# A minibinder for a bacterial protein-tyrosine phosphatase

The target is a protein-tyrosine phosphatase from Negativicoccus succinicivorans: MKVVFVCTGNTCRSPMAEAMWRYLMKDVTDDSHTVHSAGLAPAIGMPAAPLAVAELSRREIPFSGHTAKALTRDMLQNSDAVVVMTQSQRDLLRRSFGELEKKIQTLGEWSGLGGEIPDPFGGDASLYAQCASSIWEHLAAAKQRLYPEHGDTK

The starting binder has 68 residues: MDRRVRRLLDRFLRRRGASAAFRRRVAEAYRRAPAGARRRLERILEESEDRPPTEEELLEVVALVYEQ

Here is the predicted structure of the unmutated complex.
């Protein structure tokens, strides 16, 4: 499954989701899978926010080399799933790419847990930790739903 | 595009970290937009002049790029 995680800046939520999904999927070896992330209004070329990097480091999740990039039509067309963080992001993309509506979902919809992942921008380490925990919980649920034979995660 | 609007738009996008390349895309989309969409954008820019914009405000402005 080819997945792209999308947020607004591509420096916080979607890089964390990308790193976490890559980590969770490391035991899935019987199928081809890829993960990327992008932004709707990216800080192109910038690294992930320091607090997002700190959260991944605390969790011992490998993460390096990220630079923010824009979501492209090719990414939308070539992905099996386009996973955004909020309903507003979903609605923006669905209005512009209506033919791709079914593959454009929030992380809440894609995981089955519902809810949204609020923007941690401008927040402190506690807010980033809450954001990271929420993304992790949604991704673990998504893996269990999509790959039930591999759903035992710690 | 009005000089004031250009300054407000640039400040708005910089406050959310948008790159120079992306800011140019938004400005270009603004110039091509219908008058109603331009007026809505201008209102958002004015309402956020003295603070960083919210994510919702940013998404309303950058939607012009994707609606082109």

The site includes a largely nonpolar target loop, Leu40 to Ile44, a helix bearing Ser88, Gln89 and Leu92, and a polar patch formed by Thr8, Arg13 and Asp119. The binder meets it with helix 4 and the region joining helices 1 and 2.

Every structure here is predicted, and every binding outcome is calculated from a modelled interface rather than measured. Each design mutates the running best binder, initially the starting sequence, and is compared with it.

## Phenylalanine 22 to aspartate

Phe22, on binder helix 2, rests against target Ala41 and Pro42. With aspartate there, predicted affinity decreases sharply. No reliable binding mode emerges, probably because a small charged group suits this nonpolar loop poorly.

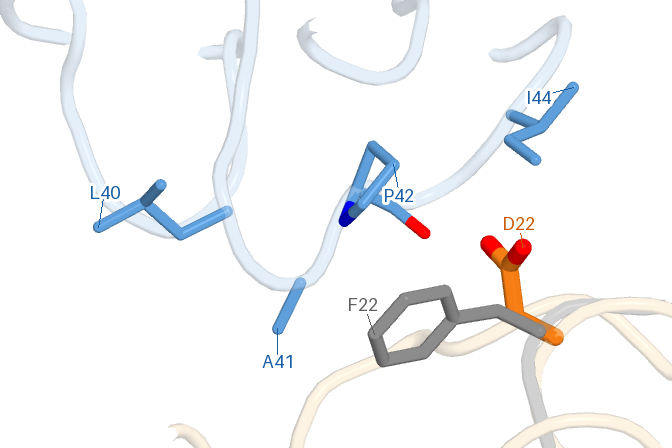
Phenylalanine 22 (old, gray) to aspartate (new, orange), overlaid on the earlier pose, with target Leu40, Ala41, Pro42 and Ile44 in blue. In every panel, a dashed line is a polar contact in that particular model; the discussion ignores those that don't recur across predictions.

## Alanine 21 to glutamate

Ala21, on helix 2, makes no lasting target contact. Glutamate leaves predicted affinity essentially unchanged and is not adopted here. Its longer side chain reaches target Ile44, apparently to little effect.

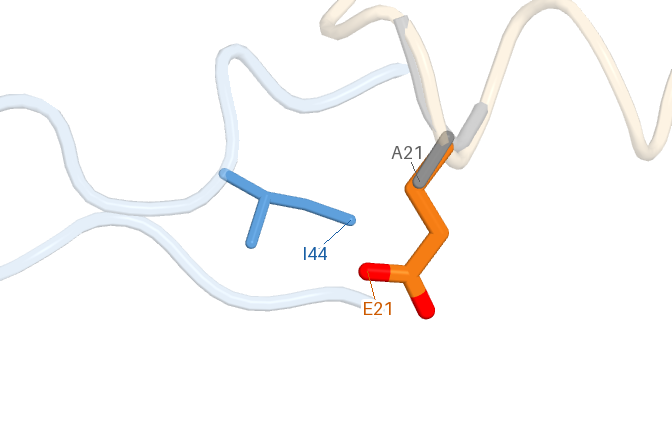
Alanine 21 to glutamate, with target Ile44.

## Aspartate 2 to serine, alanine 21 to glutamate, arginine 24 to glutamate, serine 48 to threonine

Asp2 lies in the opening loop, Ala21 and Arg24 on helix 2, and Ser48 on helix 3. None steadily touches the target. The calculation favors the combination, which becomes the running best. Only Glu21 gains a contact, again with target Ile44. Since that mutation was neutral alone, the contacts do not explain the gain.

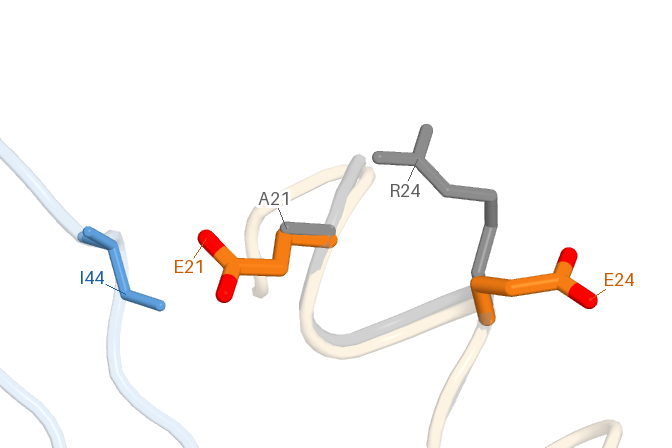
Alanine 21 and arginine 24 to glutamate, with target Ile44.

## Glutamate 55 to tyrosine

Glu55, on helix 4, forms a salt bridge with target Arg13 and hydrogen bonds with target Thr8 and Gln89, while lying against the target's like-charged Asp119. Tyrosine is strongly disfavored by the calculation, and no convincing complex results. Losing the carboxylate's partners and adding bulk likely outweigh any relief from repulsion.

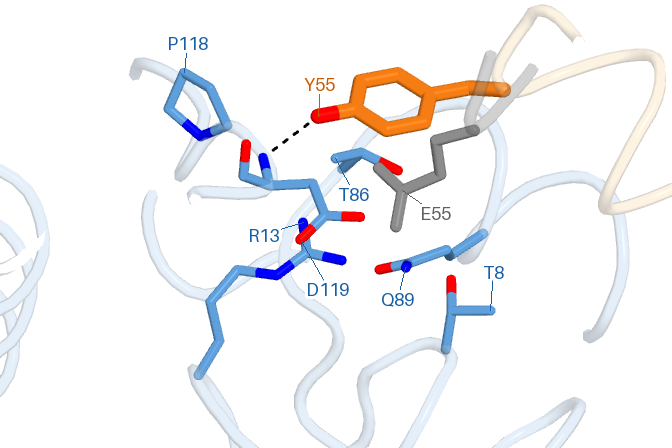
Glutamate 55 to tyrosine, with target Thr8, Arg13, Gln89 and Asp119.

## Leucine 59 to alanine

Leu59, on helix 4, nestles among target Leu40, Ser88, Gln89 and Leu92. Shortening it decreases predicted affinity greatly and leaves the binder's placement uncertain. A methyl group presumably cannot fill the space leucine occupies.

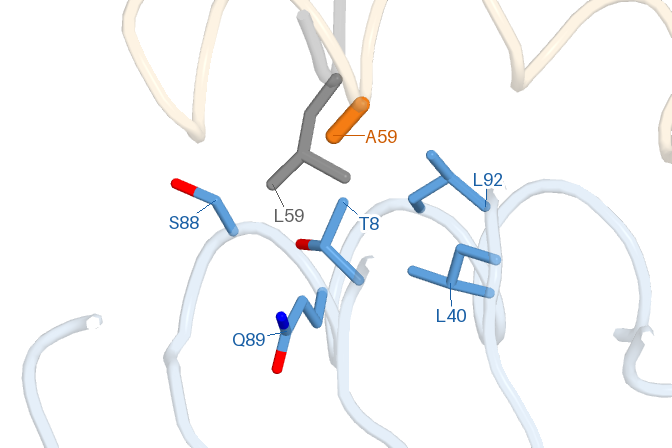
Leucine 59 to alanine, with target Leu40, Ser88, Gln89 and Leu92.

## Tyrosine 66 to valine

Tyr66, on helix 4, lies against target Leu40 and Leu92. It hydrogen-bonds to the Leu40 backbone and, through its own backbone, to target Ser96. The calculation strongly disfavors valine. Only the Leu92 contact survives, and a new contact between binder Val62 and target Leu40 does not compensate. The position appears to need tyrosine's reach, its hydroxyl, or both.

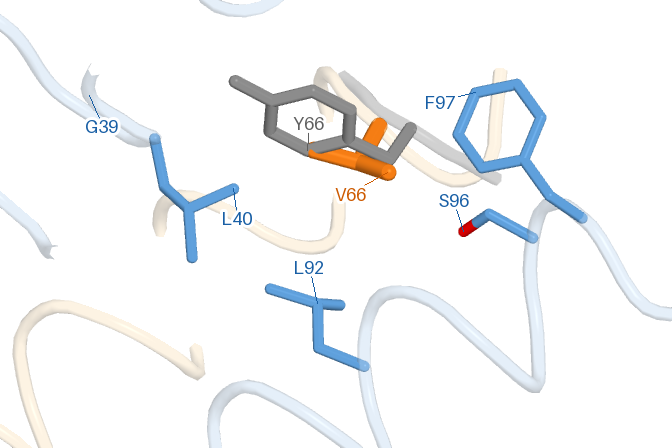
Tyrosine 66 to valine, with target Leu40, Leu92, Ser96 and Phe97.

## Leucine 59 to glutamate

Leu59 has polar target neighbors, Ser88 and Gln89, as well as nonpolar Leu40 and Leu92. With glutamate, predicted affinity decreases. Glu59 hydrogen-bonds to the polar pair but gives up both leucines, and binder Glu56 loses its bond to Ser88. The new bonds may explain why glutamate costs less than alanine, yet hydrophobic filling seems worth more.

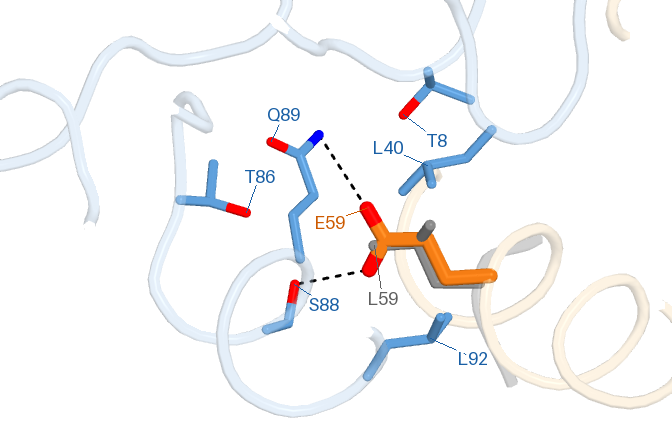
Leucine 59 to glutamate, with target Leu40, Ser88, Gln89 and Leu92.

## Serine 19 to isoleucine

Ser19, in the loop before helix 2, touches target Ala43 and Ile44 and shares a main-chain hydrogen bond with target Pro42. Isoleucine is disfavored by the calculation. It only grazes Pro42 and Ala43, while binder Phe22 loses target Leu40 and Pro42, and binder Val62 trades target Ala41 for Leu40 and Leu92. The branched side chain probably pushes the loops apart.

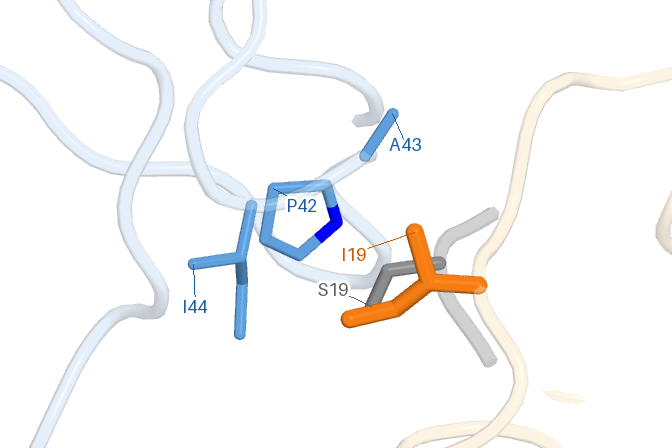
Serine 19 to isoleucine, with target Pro42, Ala43 and Ile44.

## Arginine 16 to histidine, glutamate 21 to isoleucine, phenylalanine 22 to asparagine, glutamate 56 to tyrosine

Arg16, on helix 1, forms a salt bridge with target Asp119 and touches target Phe121. Glu21 meets target Ile44, Phe22 covers target Leu40 to Pro42, and Glu56 hydrogen-bonds to target Ser88. Predicted affinity decreases steeply, with no dependable pose. Losing the Phe22 ring is a plausible contributor, though the four effects cannot be separated.

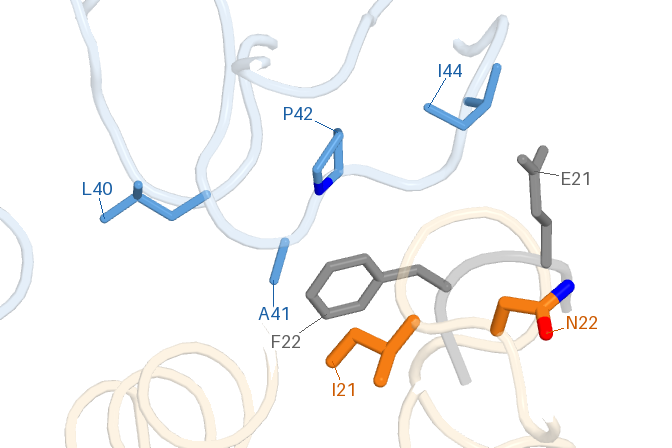
Phenylalanine 22 to asparagine and glutamate 21 to isoleucine, with target Leu40, Ala41, Pro42 and Ile44.

## Alanine 18 to phenylalanine, serine 19 to isoleucine, arginine 25 to methionine, leucine 58 to tyrosine

Ala18 brushes target Ala41 and Pro42, and Ser19 holds the same loop. Arg25, on helix 2, skims target Ala70, while Leu58, on helix 4, contacts target Thr8 and Ala41. The calculation heavily disfavors this design and cannot place it reliably. Isoleucine 19 is already unfavorable alone, and two new rings may add crowding.

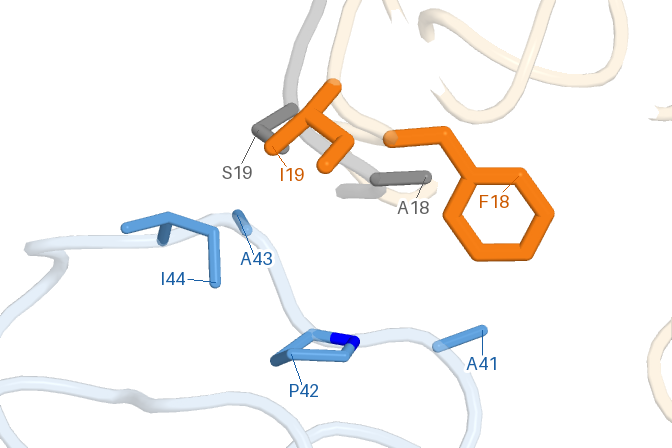
Serine 19 to isoleucine and alanine 18 to phenylalanine, with target Ala41 to Ile44.

## Proline 34 to aspartate

Pro34 sits in the loop after helix 2, without a steady target partner. Predicted affinity increases, and the mutation is carried forward. Asp34 has no partner either, so any explanation, such as altered loop geometry or overall charge, is conjecture.

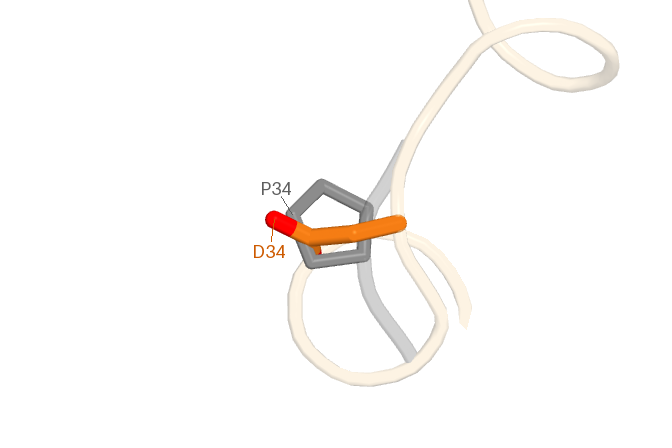
Proline 34 to aspartate, with no target residue near enough to draw.

## Arginine 16 to valine, glutamate 55 to leucine, leucine 59 to aspartate, glutamate 67 to tyrosine

Arg16, Glu55 and the tail residue Glu67 form salt bridges with target Asp119, Arg13 and Arg95, respectively. Leu59 sits between target Leu40 and Leu92. A large decrease in predicted affinity follows, with no settled binding mode. Removing charge pairs while putting a charge among leucines is the likely combined cause.

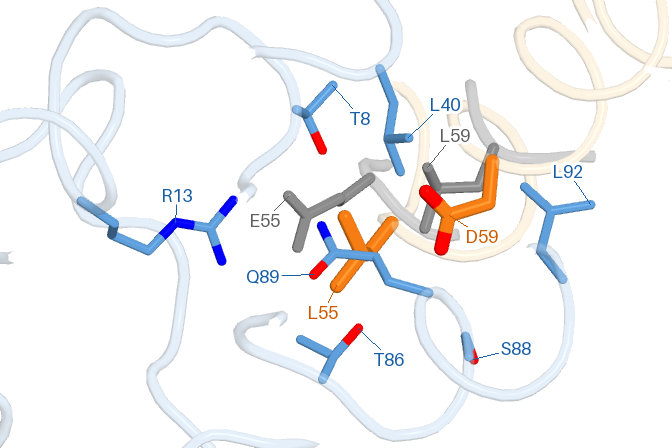
Leucine 59 to aspartate and glutamate 55 to leucine, with target Thr8, Arg13, Leu40, Gln89 and Leu92.

## Alanine 18 to valine

Ala18, in the loop before helix 2, makes only glancing contact with target Ala41 and Pro42. Valine is favored by the calculation and joins the running best. It settles against Ala41, while binder Ser19 adds hydrogen bonds to the backbone of target Pro42 and Ile44, and binder Phe22 reaches that isoleucine too. A little extra bulk seems to seat the whole loop better.

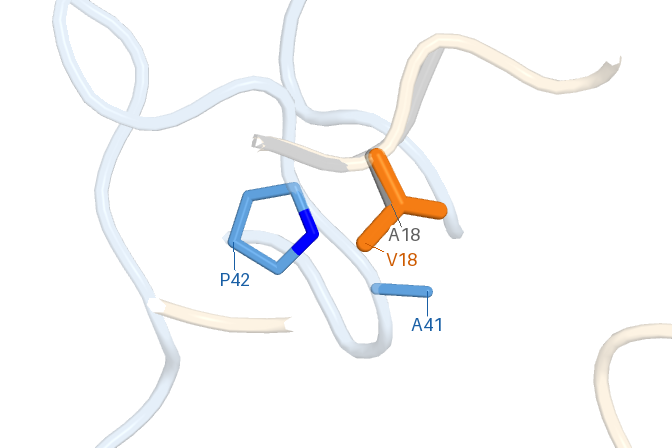
Alanine 18 to valine, with target Ala41 and Pro42.

## Valine 18 to tyrosine, phenylalanine 22 to aspartate, glutamate 55 to aspartate, tyrosine 66 to tryptophan

Val18 and Phe22 cover the target's nonpolar loop, Glu55 engages its polar patch, and Tyr66 contacts target Leu40, Leu92 and Phe97. Predicted affinity decreases drastically, and no trustworthy pose is found. Aspartate 22 was very damaging alone and may suffice, so little can be inferred about the others.

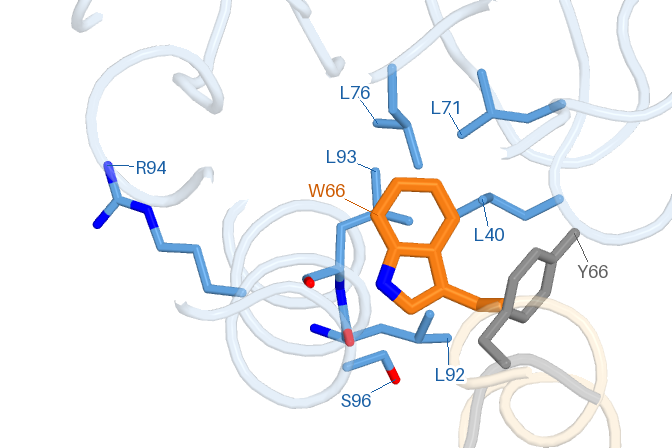
Tyrosine 66 to tryptophan, overlaid on the earlier pose, with target Leu40, Leu71, Leu92 and Ser96.

## Glutamate 42 to arginine

Binder Glu42, on helix 3, has no regular target contact. The calculation is indifferent to this charge reversal, which is not kept. Arg42 also lacks a partner, probably lying too far from the site to matter.

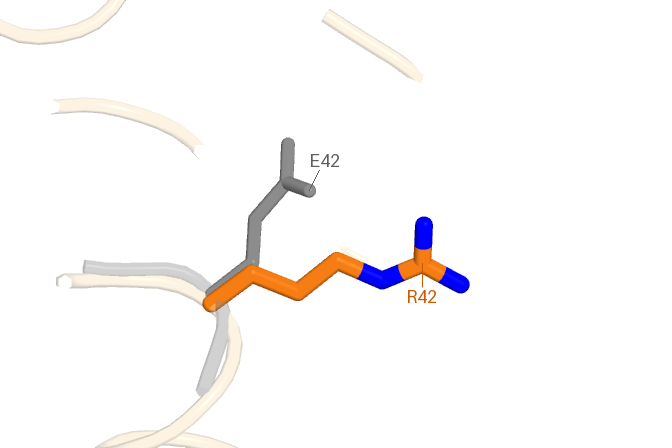
Glutamate 42 to arginine, with no target residue within drawing range.

## Glutamate 49 to arginine

Glu49, in the loop before helix 4, is likewise outside the interface. Predicted affinity holds about level, and the running best stands. Arginine gains no contact, suggesting that charge matters little here.

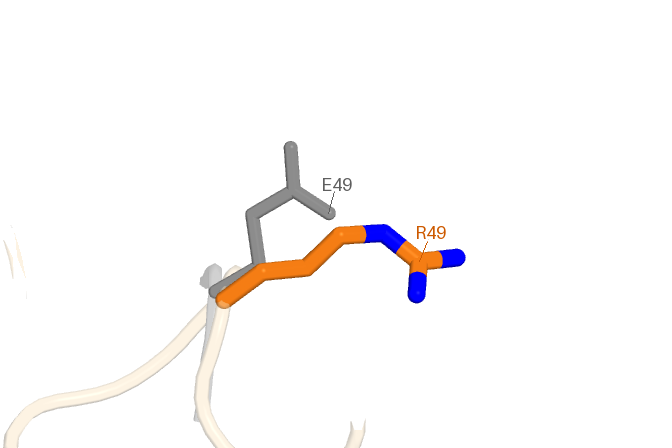
Glutamate 49 to arginine, with no target residue close enough to show.

## Serine 19 to proline, glutamate 21 to lysine, glutamate 55 to aspartate, glutamate 67 to phenylalanine

Ser19 hydrogen-bonds to the target loop, Glu21 touches target Ile44, Glu55 links target Thr8, Arg13 and Gln89, and Glu67 now only brushes target Ser96. The combination is strongly disfavored by the calculation.

Pro19 keeps only target Ala43, Lys21 disengages, and binder Val18 and Phe22 lose loop contacts. Asp55 retains target Thr8 and Arg13 but misses Gln89, while Phe67 meets target Arg95. A loosened loop and a shorter acid may both contribute.

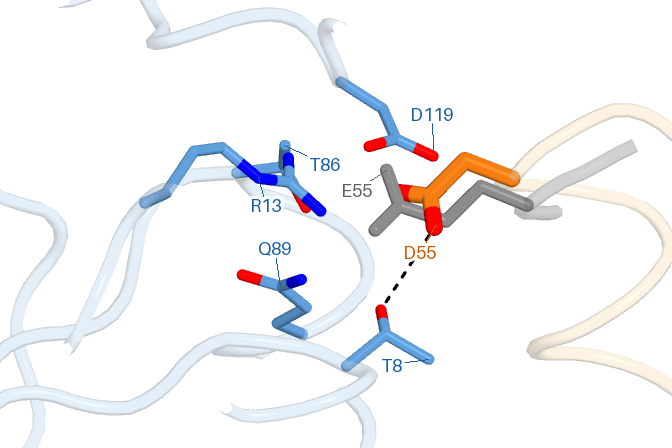
Glutamate 55 to aspartate, with target Thr8, Arg13, Gln89 and Asp119.

## Glutamate 56 to lysine

Glu56, on helix 4, hydrogen-bonds to target Ser88. Predicted affinity is about the same with lysine, so glutamate stays. Lys56 scarcely reaches the serine, suggesting that this bond is dispensable.

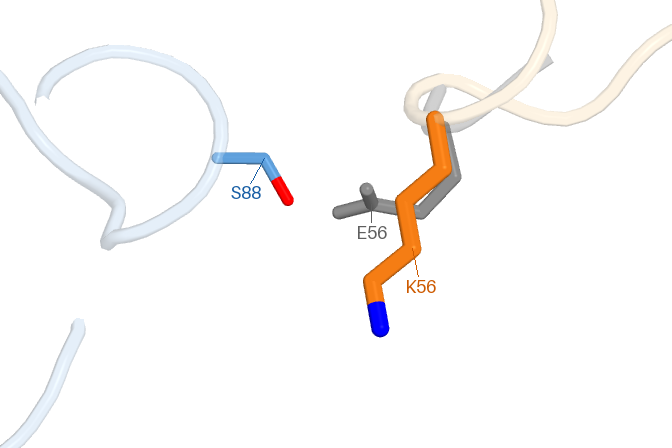
Glutamate 56 to lysine, with target Ser88.

## The resulting binder and the target's preferences

The best design overall is the one completed by alanine 18 to valine. It also carries aspartate 2 to serine, alanine 21 to glutamate, arginine 24 to glutamate, serine 48 to threonine and proline 34 to aspartate. Its interface is confidently modelled, and its predicted affinity is far above that of the start.

Its sequence is: MSRRVRRLLDRFLRRRGVSAEFRERVAEAYRRADAGARRRLERILEETEDRPPTEEELLEVVALVYEQ

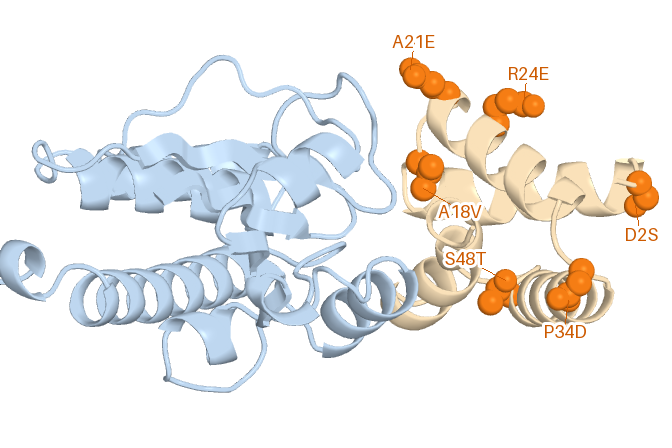
The final complex, with the target pale blue, the binder pale orange and side chains changed from the start as orange spheres.

On binder helix 4, the predictions favor glutamate at 55 for the polar patch around target Arg13, a space-filling leucine at 59, and tyrosine at 66 to combine packing with a bond to the target backbone. Against the target's nonpolar loop, they favor a modest hydrophobe at 18, a small hydrogen-bonding serine at 19 and phenylalanine at 22. Binder Arg16 and Leu58 also line the interface, although neither is tested alone.

The calculation disfavors acids at 22 and 59, the smaller side chains tried at 59 and 66, tyrosine at 55 and branched bulk at 19. It tolerates charge reversal at 42, 49 and 56, and Asp34 shows that a position outside the interface can still raise predicted affinity.